# Changing a minibinder against a Pseudomonas single-stranded DNA-binding protein

The binder covers a surface of β-strands and adjoining loops on a single-stranded DNA-binding protein from Pseudomonas. It is a 93-residue minibinder that meets this mixed charged and nonpolar surface mainly with its own strands.

Target sequence: MNYIDNLDENHATVTGVMIGESQTFEHRANLRTLQISARSYGKTFYEDKRESHRERLMIELHDNAAEKAEYYQAGDILHIRGQLQVRKWFDGHGVQQIRVVIVVDDHRKVNKLEKSPHNPAGQESAVAVNRQAG

Starting binder: GKLSFEKIKKVIQSFAGSDIIVEKRPMEDDFAVIALFTKNGKFTLVVDMDEDENTTEVEVQMKKGKSVFHKIIKKYGLDKETIREVVEAVLAQ

Co-folded model of the target and the binder:
């Protein structure tokens, strides 16, 4: 589909670490959600910070994508492609809740996990040289 | 060089002995995912230190994403007392 959809762009691609277990929902067939921690870099709302931060991102998987994610576990590194959507509902107190989610088009586990032996700070040689000097 | 898996494991074991089996997952100087196993189930310990915010967020989840411990510390660093609280929360399940 490349006619009206090309006027609006809504694509998110992230790679991050799955935190916790995925969830399924009674009476919500073919729906699974999970949370990943992914780094963002550069400026924040308030200024020119150069440090990275970890963002906790909610991931929604539907239908076949949900089934394929069943065996993911906390600590897995996931590559996610999808679109941003906003979920709105009223909680048990009548307060509107708003949450941004990534609705998945494509996802996979990244198989190239760096396996540092004993010191995570030294697993990459360039970083190790910097740290060891200290 | 802030988070050390070996130090975290040793402290957990000092409070829990063999009651908690500790297994490493992806880990960086300021971020860790650590699996914890007891006879009653599997838990995930997540530690996220943010130097700019001067915070350390510590959370433990069990199955179905249930959070059984969640603490944000106003400092950059994980201390032994917080690990003790984690152990207590895990063993209480």
């Amino acid at each position: 589909m490349n006619y009206i959809d090309n006027l609006d762009e809504n694509h998110a691609t992230v790679t991050g670490v799955m935190i916790g277990e995925s969830q399924t929902f009674e009476h919500r067939a073919n729906l699974r959600t999970l949370q990943i921690s992914a780094r963002s870099y550069g400026k924040t709302f308030y200024e020119d910070k150069r440090e990275s931060h970890r963002e906790r991102l909610m991931i929604e998987l539907h239908d076949n994508a949900a089934e394929k994610a069943e065996y993911y576990q906390a600590g897995d590194i996931l590559h996610i492609r999808g679109q941003l959507q906003v979920r709105k509902w009223f909680d048990g107190h009548g307060v509107q809740q708003i949450r941004v989610v990534i609705v998945v088009d494509d996802h996979r586990k990244v198989n190239k996990l760096e396996k540092s032996p004993h010191n995570p700070a030294g697993q990459e040689s360039a970083v190790a040289v910097n740290r060891q000097a200290g | 060089g802030k988070l050390s898996f070996e130090k975290i494991k040793k402290v957990i074991q000092s409070f829990a002995g063999s009651d908690i089996i500790v297994e490493k997952r992806p880990m960086e100087d300021d971020f860790a995912v650590i699996a914890l196993f007891t006879k009653n189930g599997k838990f995930t310990l997540v530690v996220d230190m943010d130097e700019d915010e001067n915070t350390t967020e510590v959370e433990v989840q069990m199955k179905k994403g249930k959070s059984v411990f969640h603490k944000i510390i106003k400092k950059y660093g994980l201390d032994k007392e917080t690990i003790r609280e984690v152990v207590e929360a895990v063993l209480a399940q």

Every structure here is computed, and every outcome is a prediction drawn from a modelled interface, not a measurement. Each candidate is made from, and compared with, the best design so far, called the template. All changes are to the binder.

## E28D

Binder E28, in strand 1, forms salt bridges with target R39 and R54. In the event of E28D, affinity for the target will probably decrease. The candidate has no reliable pose. Aspartate keeps the charge on a shorter side chain and may sit awkwardly here, but no contacts are available to confirm this.

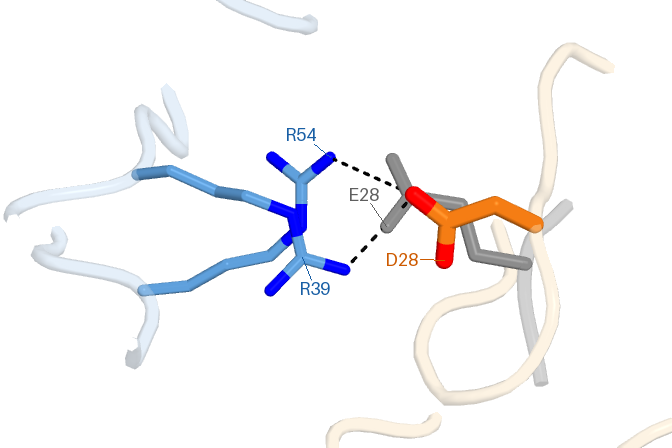
E28D near target R39 and R54, with the old side chain gray, the new one orange and target residues blue. Dashes in these pictures mark polar contacts in a single prediction; the text counts only contacts that most of the models share.

## M62A

Binder M62, in strand 4, only grazes target E21. The predicted affinity of M62A shows no departure from the template. Alanine makes no lasting contact, which suggests that the methionine contributes little. The template stays.

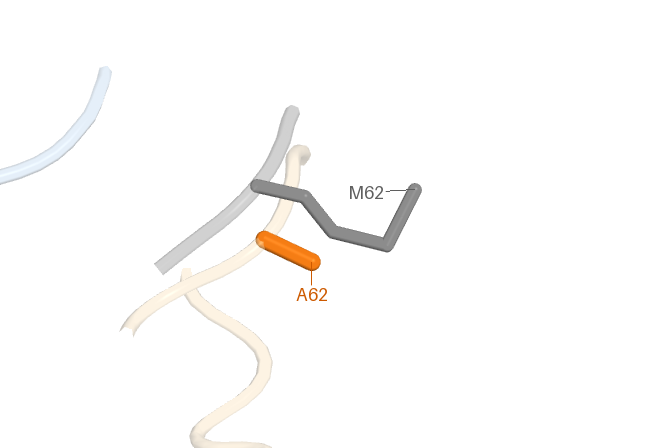
M62A, with no target residue close enough to draw.

## Q61N

Binder Q61, also in strand 4, lies lightly against target I19, G20, E21, Q35 and R56. With Q61N applied, binding is predicted to be reduced. The model cannot place this candidate with confidence. Glutamine's longer reach may matter, as may asparagine's poorer fit to β-strands.

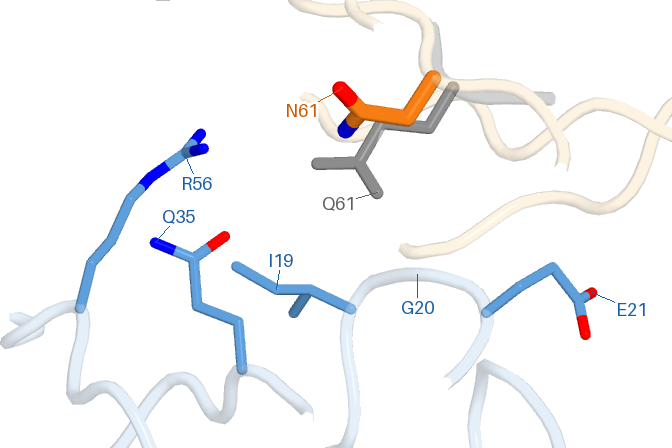
Q61N near target I19, G20, E21, Q35 and R56.

## E59N+Q61Y

In strand 4, binder E59 pairs with target R56, while Q61 brushes the patch around target I19. For E59N+Q61Y, the computed consequence is that binding worsens. No dependable pose emerges. The pair removes a charge and adds a bulky ring, and their effects cannot be separated.

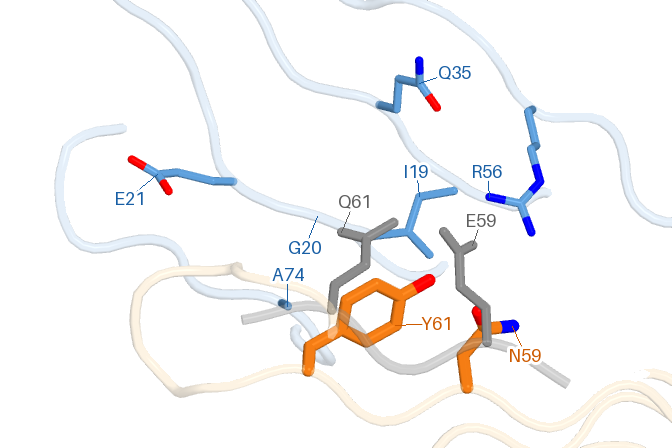
E59N+Q61Y near target I19, G20, E21, Q35, R56 and A74.

## V46Y+E57D

Binder V46, in strand 3, rests on target I19, and binder E57, in strand 4, forms a salt bridge with target R56. For binding to the target, V46Y+E57D is predicted to be harmful. The pose is uncertain. Crowding by tyrosine and the shorter reach of aspartate are both possible causes.

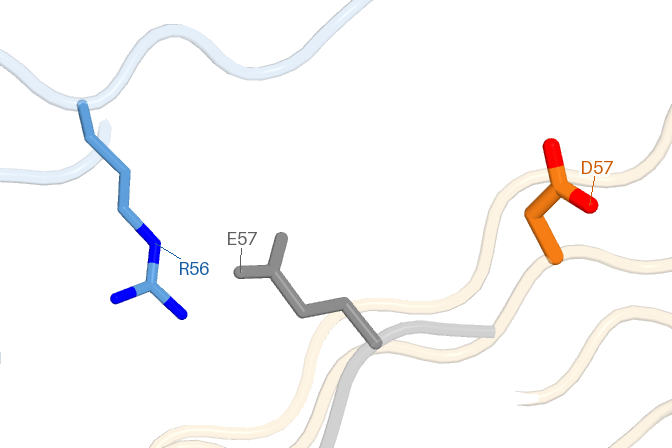
E57D near target R56, with the candidate laid onto the template's pose.

## E28H

Binder E28 still pairs with target R39 and R54. In the event of E28H, affinity will probably fall. Again there is no trustworthy pose. A ring with no negative charge may be poorly accommodated beside the arginines, although this remains conjecture.

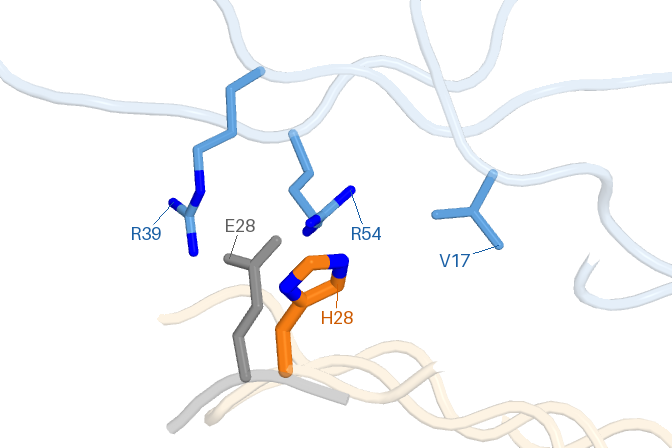
E28H near target V17, R39 and R54.

## Y76H

Binder Y76 lies in a loop and has no persistent contact with the target. The predicted affinity of Y76H marks a decline from the template. The candidate lacks a settled pose, and the contacts offer no explanation. Tyrosine may help support the binder's own fold.

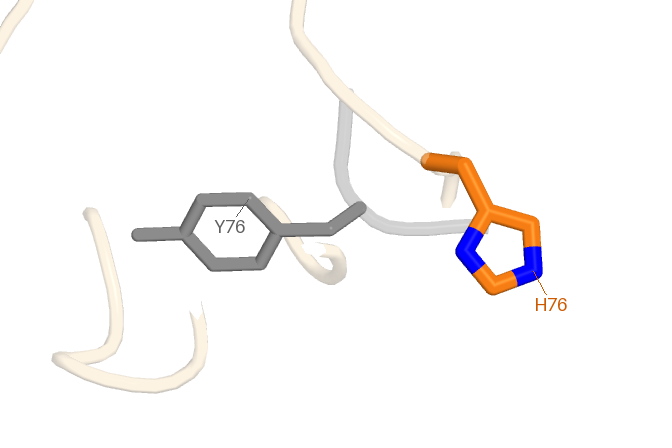
Y76H, with no target residue within drawing range.

## D52S+E53R

Binder D52 sits in a loop against target E51, bringing like charges together. Its neighbor, binder E53, makes no regular contact. With D52S+E53R applied, binding is predicted to be enhanced.

The pose shifts. Binder S52 stays against target E51 and now hydrogen-bonds to it, while binder R53 lies against target H53. Replacing repulsion with a hydrogen bond is a plausible benefit, as is the added packing, but neither change is tested alone. This candidate becomes the template.

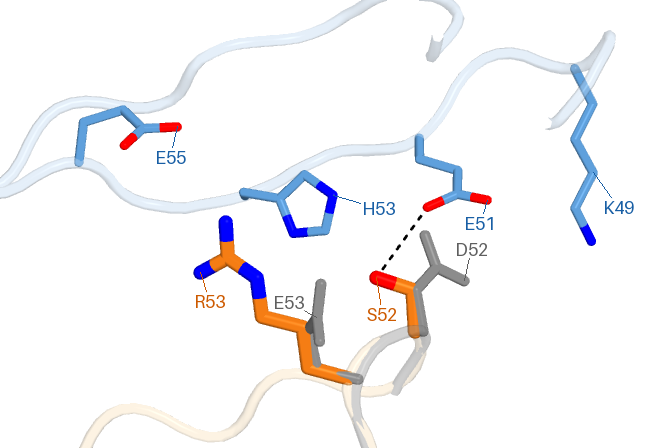
D52S+E53R near target K49, E51, H53 and E55.

## P26F

In the new template, binder P26 in strand 1 rests on target G75. For P26F, the computed consequence is that binding improves greatly.

The phenylalanine covers target V17, G75 and I77. Glycine has no side chain, so it probably leaves room for a ring to bury nonpolar surface between the valine and isoleucine. The pose also shifts: binder R25 gains a hydrogen bond to target Q73, binder K63 settles against target E21, and binder E57 loses its salt bridge with target R56. P26F is carried forward.

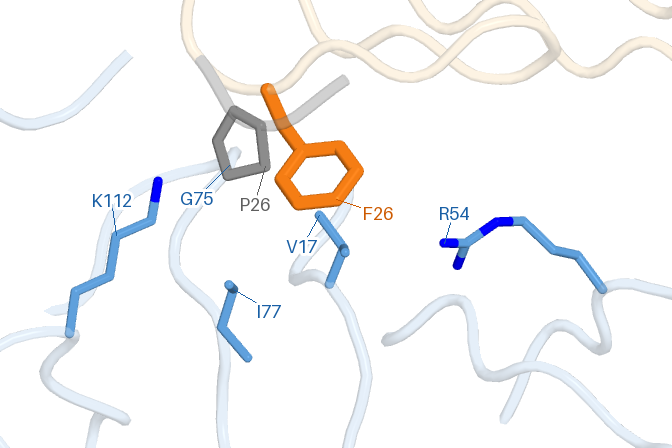
P26F near target V17, R54, G75, I77 and K112.

## E59Y

Binder E59 retains its salt bridge with target R56. For binding to the target, E59Y is predicted to be inconsequential. The tyrosine leans on target I19 instead. Elsewhere, binder R53 gains a hydrogen bond to target H53, while binder K71 approaches the similarly charged target R56. Gains and losses may roughly cancel, and the template stays.

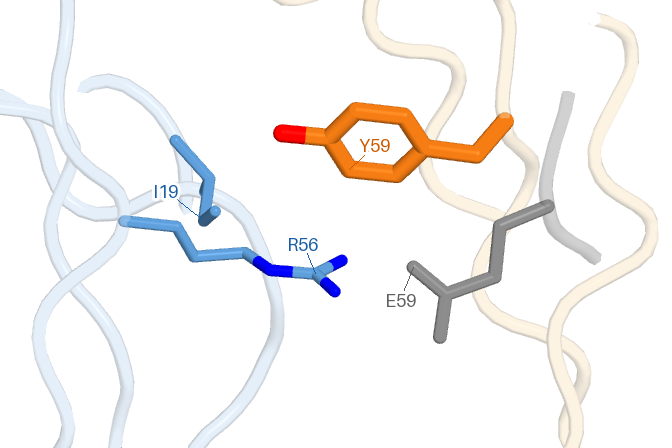
E59Y near target I19 and R56.

## F26L+E59P

Binder F26 covers target V17, G75 and I77, and binder E59 pairs with target R56. In the event of F26L+E59P, affinity will probably drop sharply. No credible pose is found. Leucine offers less surface than the ring, and proline, lacking a backbone NH, could disrupt strand 4. Either could contribute, whereas E59Y suggests that losing the charge alone is tolerable.

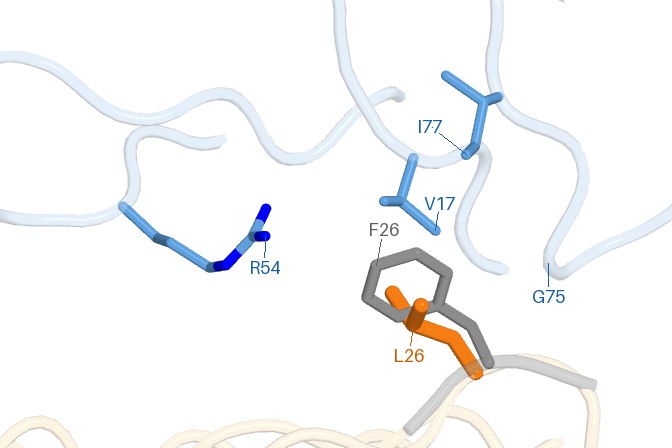
F26L near target V17, R54, G75 and I77, with the candidate laid onto the template's pose.

## D50S

Binder D50, in strand 3, hydrogen-bonds to target H53. The predicted affinity of D50S is about level with the template. The pose shifts, and serine bonds to the backbone of target R54. One polar contact apparently substitutes for another. The template keeps D50.

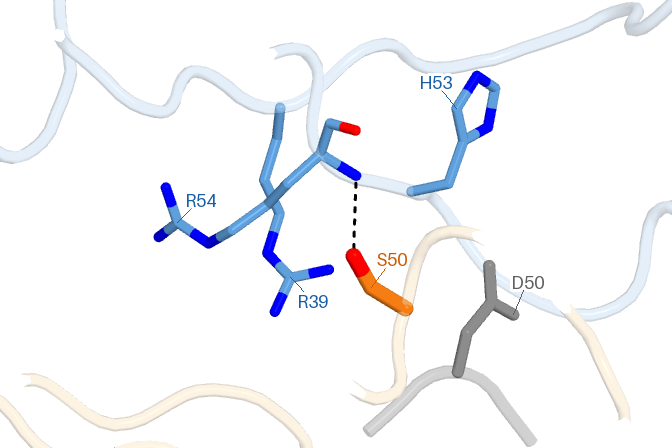
D50S near target R39, H53 and R54.

## R25V

Binder R25, in strand 1, hydrogen-bonds to target Q73. With R25V applied, binding is predicted to be greatly reduced.

Valine cannot make that bond and only skims target A74 and G75. Other contacts disappear too: binder V33 with target G75, binder K42 with target E21, and binder D50 with target H53. New contacts from binder F31 to target I19 and from binder R53 to target H53 and E55 do not appear to compensate. The long polar side chain may help hold the whole sheet in position.

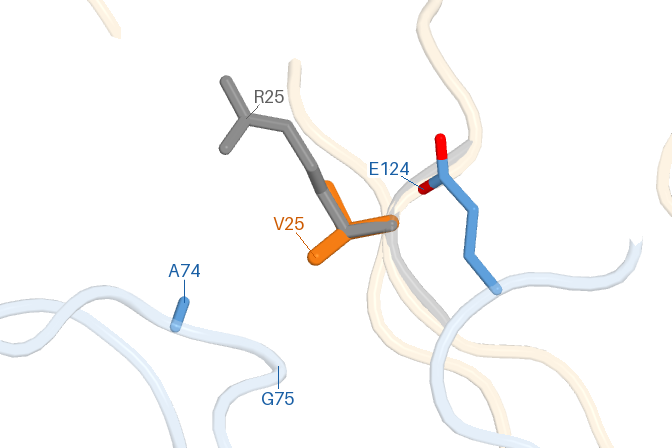
R25V near target A74, G75 and E124, with the old binder laid onto the new pose.

## M62N

Binder M62 has no stable target contact in the present template. For M62N, the computed consequence is that binding improves.

Asparagine makes no stable contact either, but its surroundings change. Binder E57 regains its salt bridge with target R56, and binder K63 and K64 form backbone hydrogen bonds with target Q23, while K63 leaves target E21. Because alanine made little difference in an earlier template, simply removing methionine may not be enough. Asparagine might favor a useful shape in the adjoining loop. M62N is carried forward.

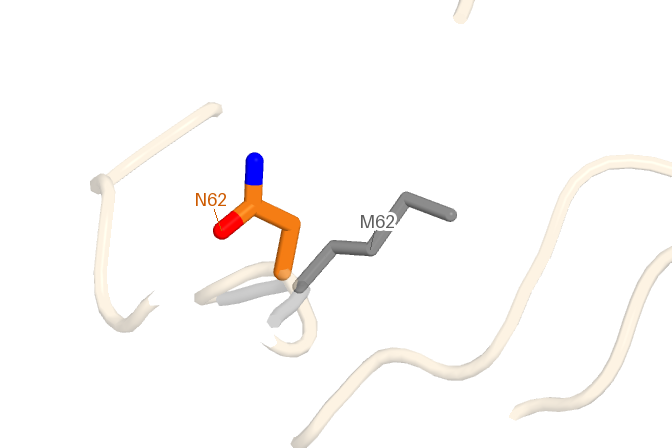
M62N, with no target residue near enough to show.

## F26V+V46Y

Binder F26 now touches target V17, G75, I77 and K112, and binder V46 rests on target I19. For binding to the target, F26V+V46Y is predicted to be harmful.

Binder V26 reaches only target G75, while Y46 stays on target I19. Contacts from binder V33, D48 and K63 are lost, although binder F31 gains target I19 and binder G65 gains target Q23. Reduced coverage at position 26 is a likely cause, but tyrosine may share responsibility.

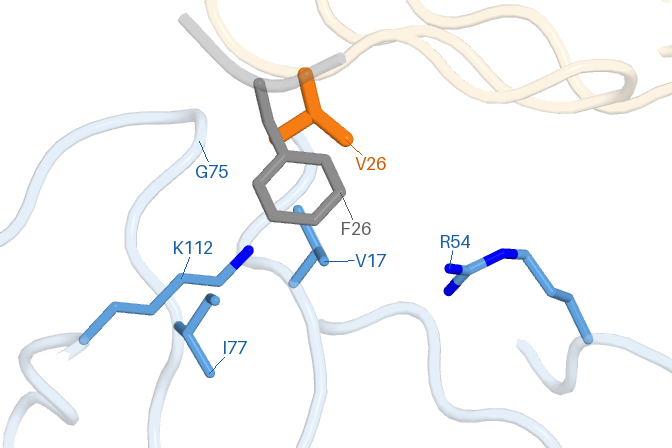
F26V near target V17, R54, G75, I77 and K112.

## E28A

Binder E28 maintains its salt bridges with target R39 and R54. In the event of E28A, affinity will probably stay about the same. Alanine gives up those bridges and touches target Q123, and binder K64 loses its backbone bond to target Q23.

The bridges therefore seem dispensable in this template, so their loss alone is a poor explanation for E28D and E28H. Those side chains may fit badly, or the starting design may have been less tolerant. The template keeps E28.

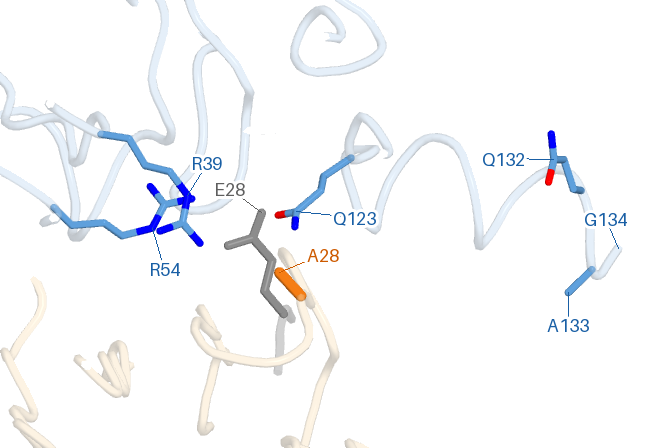
E28A near target R39, R54, Q123, Q132, A133 and G134.

## R25K+F31L

Binder R25 bonds to target Q73 and rests on target A74. Binder F31, in strand 2, lies against target V17, S37 and R54. The predicted affinity of R25K+F31L marks a decline from the template.

Lysine preserves the arginine's contacts, while leucine loses target S37. Binder F26 slips off target G75 and binder D50 loses target H53. Binder D48 trades packing on target R54 for a salt bridge with target R56, and binder D30 and V33 gain target R54 and I19, respectively. The smaller side chain at position 31 may unsettle the packing, but its effect is not isolated.

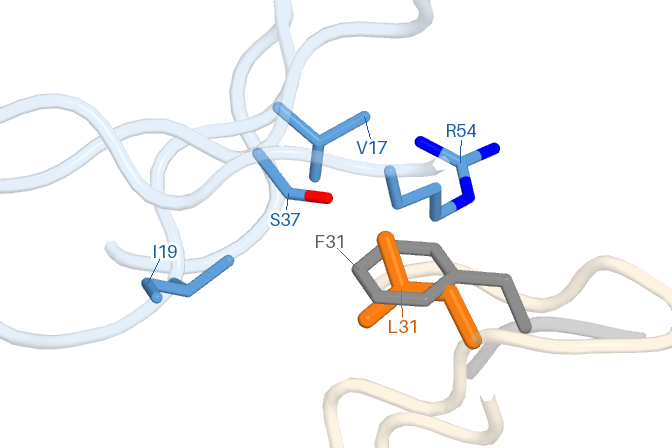
F31L near target V17, I19, S37 and R54.

## D52S+E53R+P26F+M62N

The best design overall carries these changes. It has a confidently modelled interface and is predicted to bind far better than the starting binder.

Final binder: GKLSFEKIKKVIQSFAGSDIIVEKRFMEDDFAVIALFTKNGKFTLVVDMDESRNTTEVEVQNKKGKSVFHKIIKKYGLDKETIREVVEAVLAQ

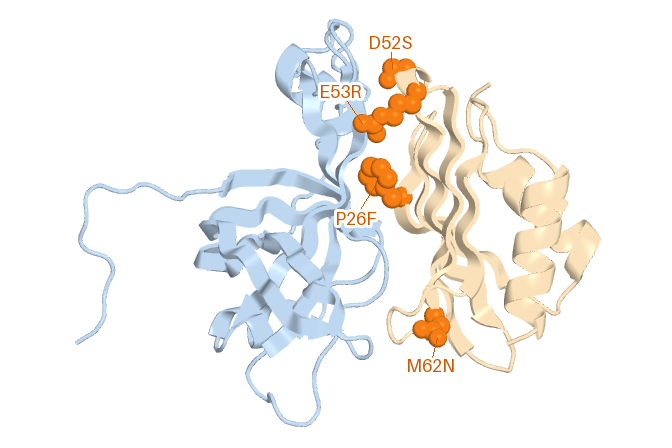
The final complex, with the target pale blue, the binder pale orange and side chains that differ from the start as orange spheres.

## What the target wants from a binder

The predictions most clearly favor an aromatic ring at binder position 26, covering target V17, G75 and I77, and a long polar side chain at 25, with arginine reaching target Q73. Binder F31, V33 and V46 extend the packing, although their individual contributions are not established.

Near target E51 and H53, the predictions favor serine at binder position 52 together with arginine at 53 over the original acidic pair. Asparagine is favored at 62, apparently indirectly, beside the loop that bonds to target Q23. Binder acids at 28, 30, 57 and 59 complement target R39, R54 and R56, yet alanine at 28 and tyrosine at 59 are each tolerated, as is serine at 50.

The predictions argue against valine at 25, aspartate or histidine at 28, asparagine at 61 and histidine at 76. Smaller side chains at 26 or 31, tyrosine at 46 or 61, aspartate at 57 and proline or asparagine at 59 also warrant caution, though they fare poorly only in paired changes and are never tested alone.